# Mutations of a minibinder against a Sphingomonas Rap1a domain protein

The target was a Rap1a immunity protein domain-containing protein from Sphingomonas.

Target sequence: MIGLMMLLAAESATFMNGQDLYALCKGDESERLQCLRYVEGAADGIAVTQWSNRRNVRQVCIPTKATIKKLAAVTVKYMNKHPEDRDRQGSIIVLRAFKKAYPCRK

Starting binder sequence: SDEEIIKEAGAYSVKSEEFLELLAKLLLKNGIDEKEVKELVEFAKKNPAFAESVFAYLQELAKES

Folding the sequences together gives this model.
């Protein structure tokens, strides 16, 4: 019992990885909601960091009409096409998925 | 270097004070204003996915320099 609790605490302290993110996005209703929350937070972090960057380089240009469900679908589509990337951090995968789906023209 | 900071930060828990301190250092080195860094870090404490994506963005920026 004590060993199991320590193991769970250690796992909760790690970065989200792509295999776990993929499983959430393909899982049951509760897991899919966790996928949406992760992608939402990741999208916010990308947008805020990009906006705060004083250099004129924008890496991702998400349409204003894009829903979180669409962004999650884009992320899953990327992982389906790039199974070799599923070992990466989930946030790197989301960023790469968005760079491919929503490149900037400026 | 950003590469050294990135490597060190990745060894910590995303919720740890050590990670957040290194994230703040990276943000400052990348020209983000101190007031904005403070706000970003405070939000990152509450939202791991946000924190992770800020880190991911800075990792990608480091590759371009």

All structures and outcomes below came from computational prediction, not from binding measurements.

## p.Glu52Pro

Proline replaced Glu52 in binder helix 4. The glutamate had packed against target Phe15 and Tyr38 and hydrogen-bonded to Tyr38 and the Met16 backbone. The mutant came out behind in the prediction. Pro52 touched target Thr14 and kept a backbone hydrogen bond to target Ser91, but the glutamate's side-chain bonds were gone. Their loss, perhaps with proline's strain on the helix, was the likely cause.

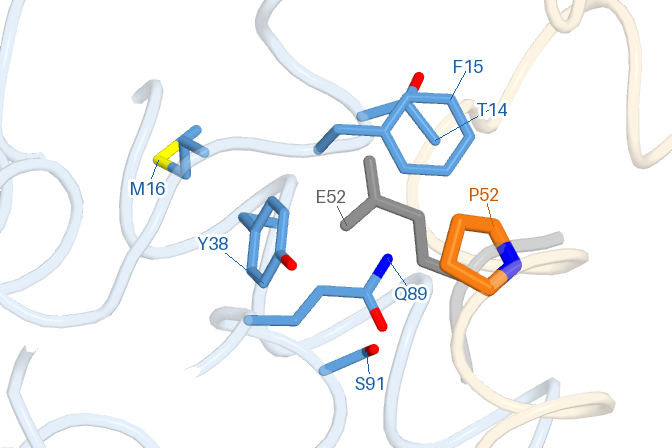
The p.Glu52Pro site, with the old side chain gray, the new one orange, and target residues including Thr14, Phe15, Met16 and Tyr38 blue. Each close-up shows one of several predicted models, with close polar atoms joined by dashes; the text follows the consensus of the predictions, so the two can differ.

## p.Phe19Tyr

Phe19, in binder helix 2, lay against target Phe15. Changing it to tyrosine gave a predicted loss. Tyr19 made no lasting target contact, and binder Ser13 and Glu52 also lost contacts, suggesting that the added hydroxyl disturbed a nonpolar fit.

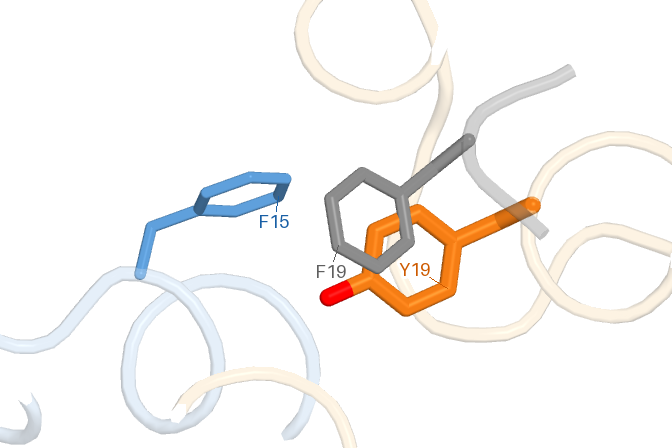
The p.Phe19Tyr site with target Phe15.

## p.Phe55Ile

Isoleucine replaced binder Phe55, which met target Phe15 from helix 4. The modelled interface deteriorated sharply, and no reliable binding arrangement emerged. A shorter, branched side chain probably could not reproduce the packing between the aromatic rings.

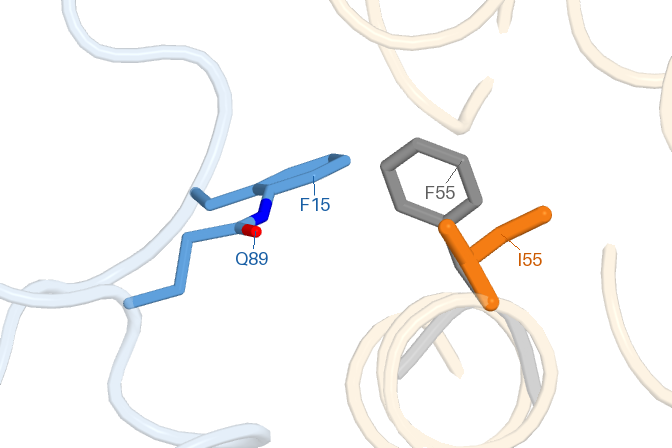
The p.Phe55Ile site with target Phe15 and Gln89.

## p.Gln59Leu

Binder Gln59, in helix 4, only grazed target Gln89 and Ile92. Leucine here was computed to be highly unfavorable, leaving the binder's placement uncertain. The polar amide may have mattered, but such light contacts did not explain so large an effect.

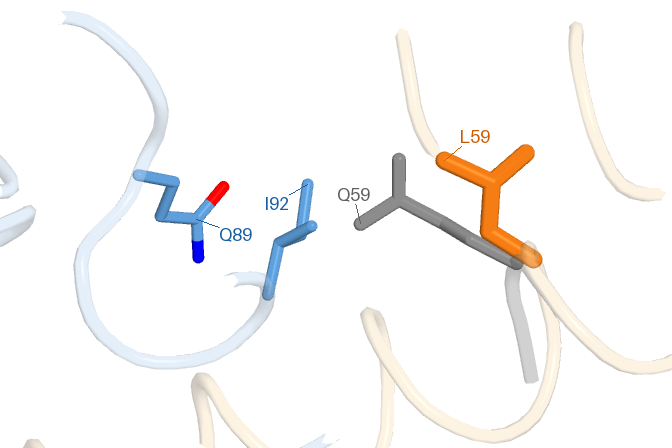
The p.Gln59Leu site with target Gln89 and Ile92.

## p.Glu60Lys

This mutation reversed the charge of Glu60 in binder helix 4, which touched target Leu95 and formed a salt bridge with target Lys99. A large predicted loss followed. Lysine presumably failed to replace the glutamate's interactions, although without a dependable model of the complex the loss could not be assigned to charge alone.

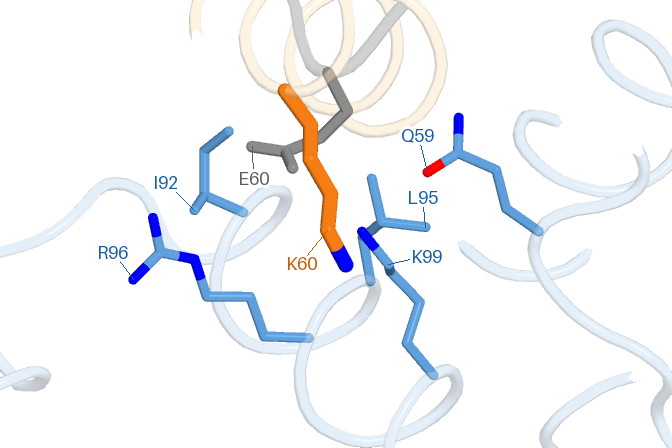
The p.Glu60Lys mutant laid onto the baseline pose, with target Leu95, Arg96 and Lys99.

## p.Phe19Val

Valine removed the binder Phe19 ring that rested on target Phe15. This mutant fell far behind in the prediction and had no well-defined position on the target. Together with the tyrosine result, this suggested a need for both the reach and the nonpolar character of phenylalanine.

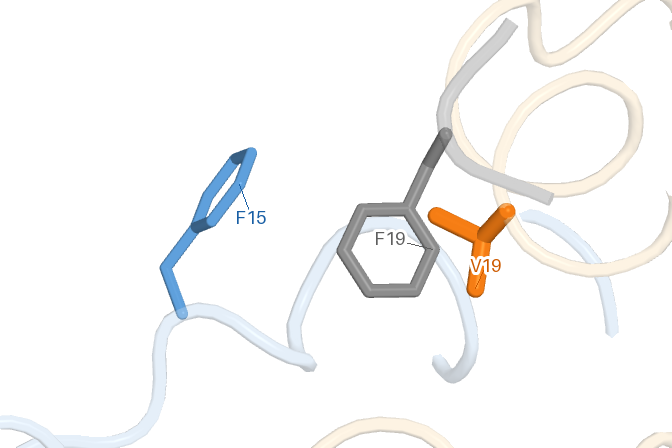
The p.Phe19Val site with target Phe15.

## p.Glu60Tyr

Tyrosine took the place of binder Glu60, the partner of target Leu95 and Lys99. The mutation was expected to reduce affinity greatly, and the complex could not be modelled reliably. A bulky, rigid ring may have been a poor substitute for a flexible polar side chain.

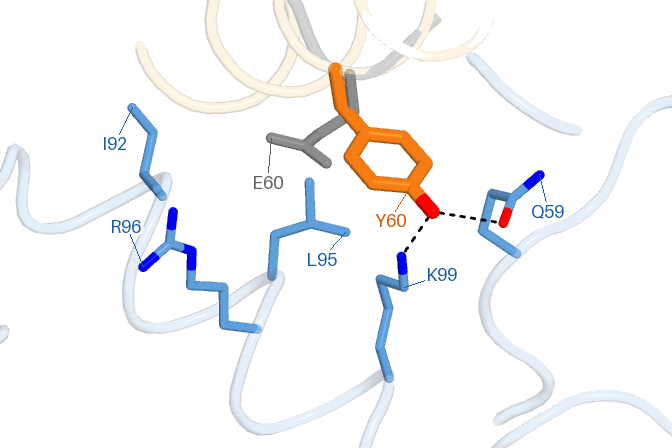
The p.Glu60Tyr site with target Ile92, Leu95 and Lys99.

## p.Ser53Leu

Ser53, in binder helix 4, sat against target Ala42 and Gly45 and hydrogen-bonded to the backbone of target Ala42 and Ile46. With leucine, the modelled interface deteriorated severely. No convincing pose remained, probably because so close an approach to the target helix left no room for a larger residue.

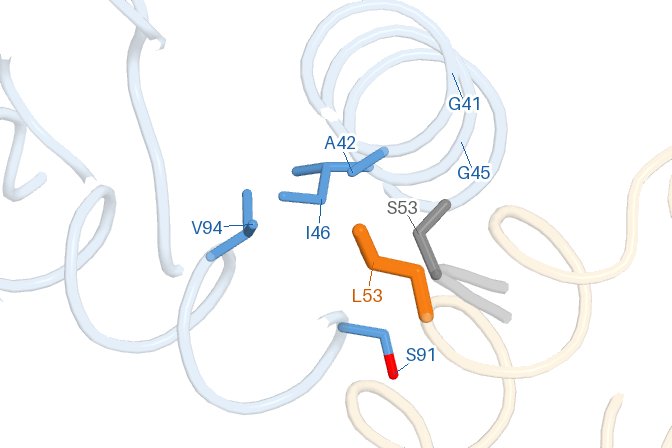
The p.Ser53Leu site with target Ala42, Gly45 and Ile46.

## p.Ala49Tyr

Tyrosine replaced Ala49, a binder helix 4 residue tucked against target Tyr38 and Gly41. The predicted loss was large, and the binding geometry became uncertain. Glycine lets a neighboring helix come very close, so the added ring probably held the surfaces apart.

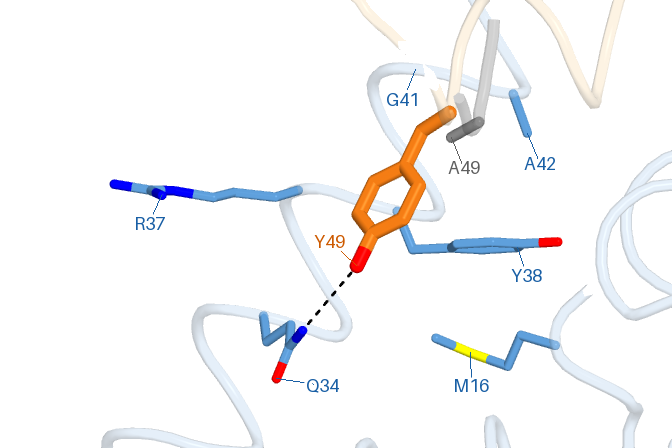
The p.Ala49Tyr site with target Arg37, Tyr38 and Gly41.

## p.Phe43Lys

Phe43, in binder helix 3, had no persistent target contact and was changed to lysine. The mutant came out far ahead in the prediction. Lys43 formed a salt bridge with target Asp44, while binder Ile32, Ser53 and Tyr57 gained contacts with target Asn53, Ile46 and Gln59, respectively. Supplying a complementary charge from an unengaged position likely drove the gain. This mutant replaced the starting design as the baseline.

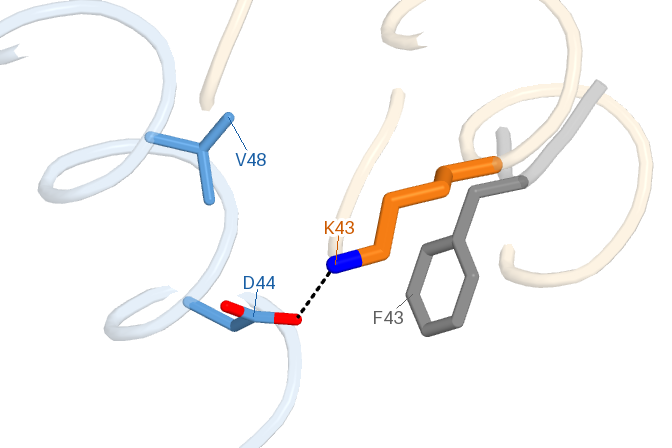
The p.Phe43Lys site with target Asp44 and Val48.

## p.Glu64Gln

Glutamine neutralized Glu64, near the end of binder helix 4, which had formed a salt bridge with target Lys99. The prediction was essentially unchanged. Gln64 hydrogen-bonded to target Gln59 instead, while binder Tyr57 lost its bond to that residue. The gains and losses may have cancelled, and the mutation was not kept.

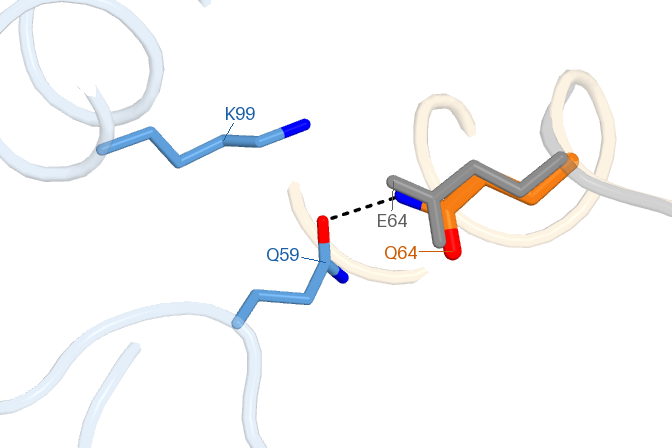
The p.Glu64Gln site with target Gln59 and Lys99.

## p.Val54Ile

Val54, in binder helix 4, rested on target Gly45. Enlarging it to isoleucine was computed to be unfavorable. Ile54 touched the same glycine, so the contacts offered no explanation, though crowding by the extra carbon was plausible.

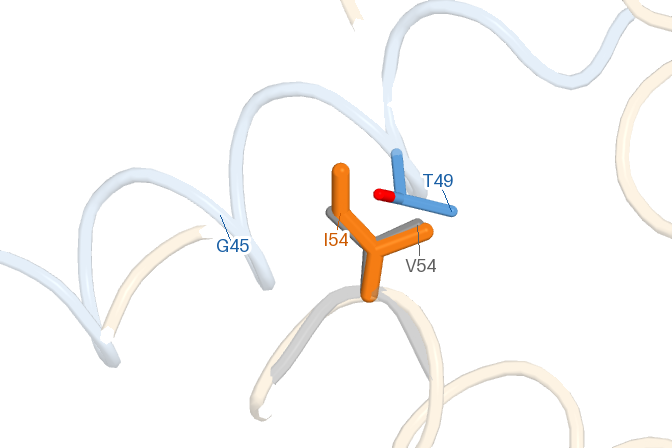
The p.Val54Ile site with target Gly45 and Thr49.

## p.Ser53Gly

Glycine removed the side chain of binder Ser53, which in this baseline touched target Ala42, Gly45 and Ile46 and hydrogen-bonded to the target backbone. The modelled interface improved. Gly53 only brushed those residues and target Ser91, and binder Tyr57 lost hydrogen bonds to target Gln50 and Gln59. The contacts therefore did not explain the gain; possibly even serine was a tight fit between the helices. The mutation joined p.Phe43Lys in the baseline.

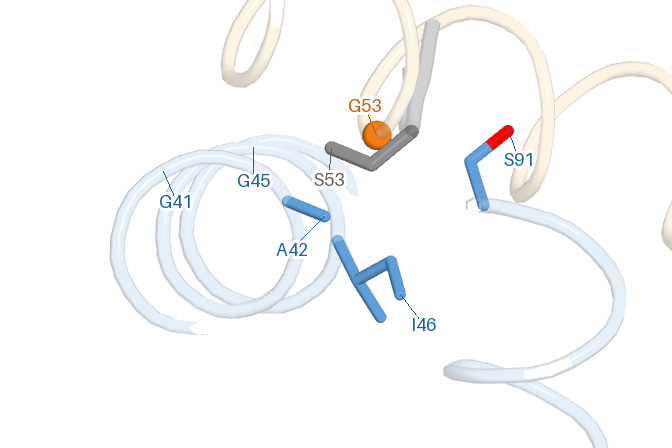
The p.Ser53Gly site with target Ala42, Gly45, Ile46 and Ser91.

## p.Glu60Arg

Arginine replaced binder Glu60, which still touched target Leu95 and paired with target Lys99. The mutant came out about level in the prediction and was not retained. Arg60 kept the Leu95 contact and hydrogen-bonded to target Gln59, but lay near the positive Lys99, which lost its salt bridges to binder positions 60 and 64. New contacts from binder Glu36, Tyr57 and Leu58 may have compensated. Unlike lysine in the starting design, arginine was tolerated here, so negative charge appeared dispensable in this baseline.

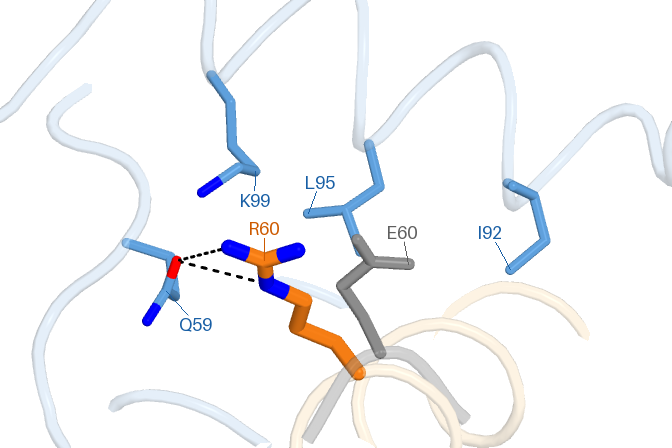
The p.Glu60Arg site with target Gln59, Leu95 and Lys99.

## p.Leu61Tyr

Leu61, in binder helix 4, contacted target Asn56. Substituting tyrosine left the expected affinity about the same, and the baseline stood. Tyr61 reached target Gln59 and Leu95, but binder Glu60 and Glu64 lost their salt bridges to target Lys99, probably offsetting the new packing.

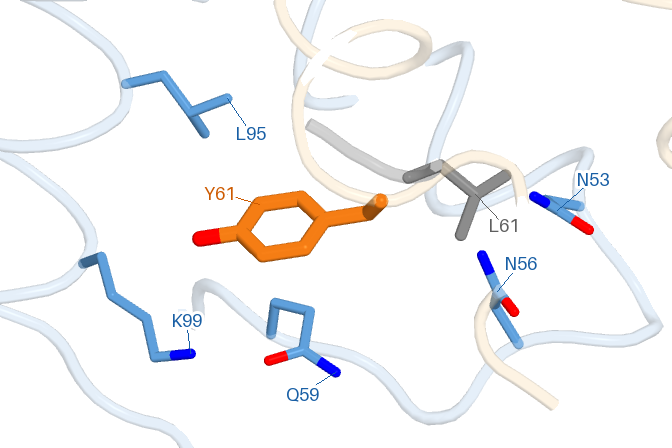
The p.Leu61Tyr site with target Asn56, Gln59, Leu95 and Lys99.

## p.Gly53Leu

Leucine was introduced at binder Gly53, which lightly touched target Ala42, Gly45, Ile46 and Ser91. The result was a large predicted loss, with no trustworthy placement of the binder. As when it replaced serine, leucine was probably too bulky for the gap.

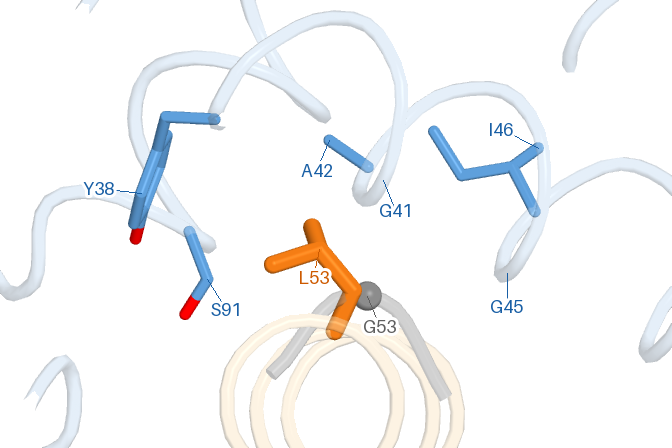
The p.Gly53Leu site with target Ala42, Gly45, Ile46 and Ser91.

## p.Gly53Arg

Arginine put a long, charged side chain where binder Gly53 skimmed the target helix around Ala42 and Gly45. It was computed to be strongly unfavorable, and no credible complex resulted. Crowding again seemed likely, perhaps compounded by burial of a charge.

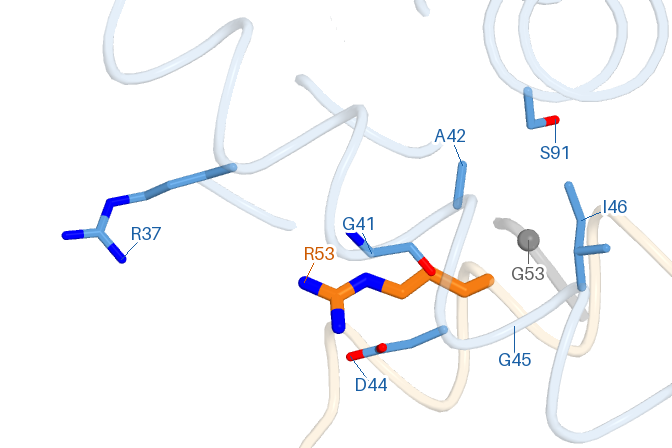
The p.Gly53Arg site with target Ala42, Asp44, Gly45 and Ile46.

## Final design: p.Phe43Lys and p.Ser53Gly

The best design carried these two mutations. It came out far ahead of the starting binder in the prediction, with a confidently modelled interface.

Final binder sequence: SDEEIIKEAGAYSVKSEEFLELLAKLLLKNGIDEKEVKELVEKAKKNPAFAEGVFAYLQELAKES

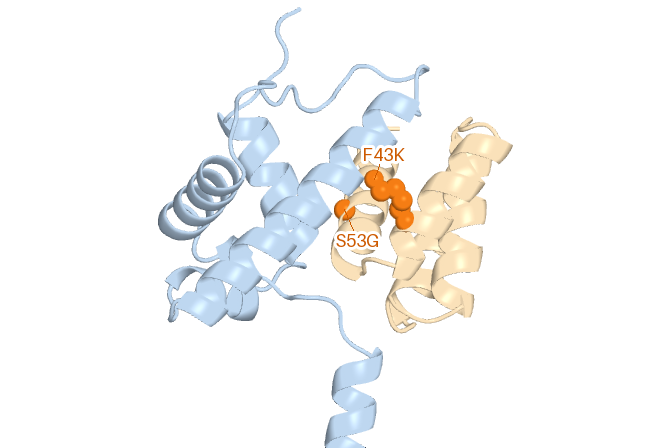
The whole final complex, with the target pale blue, the binder pale orange, and the p.Phe43Lys and p.Ser53Gly sites as orange spheres.

## What the predictions favored against this target

The predictions favored a binder helix lying close against the target helix bearing Gly41, Ala42 and Gly45. This called for compact binder residues: alanine at 49, glycine in preference to serine at 53, and valine at 54. Every enlargement tried at these positions was a predicted loss.

Around that center, the models favored binder Phe19 and Phe55 against target Phe15, binder Glu52 hydrogen-bonding to target Met16 and Tyr38, and a positive Lys43 opposite target Asp44. Binder Phe50, Ala56 and Tyr57 added packing but were not varied. Salt bridges to target Lys99 could be traded for other contacts, though without predicted benefit.

The changes to avoid, according to the predictions, were tyrosine or valine at binder position 19, proline at 52, isoleucine at 55, leucine at 59, lysine or tyrosine at 60, and added bulk facing the target's glycines.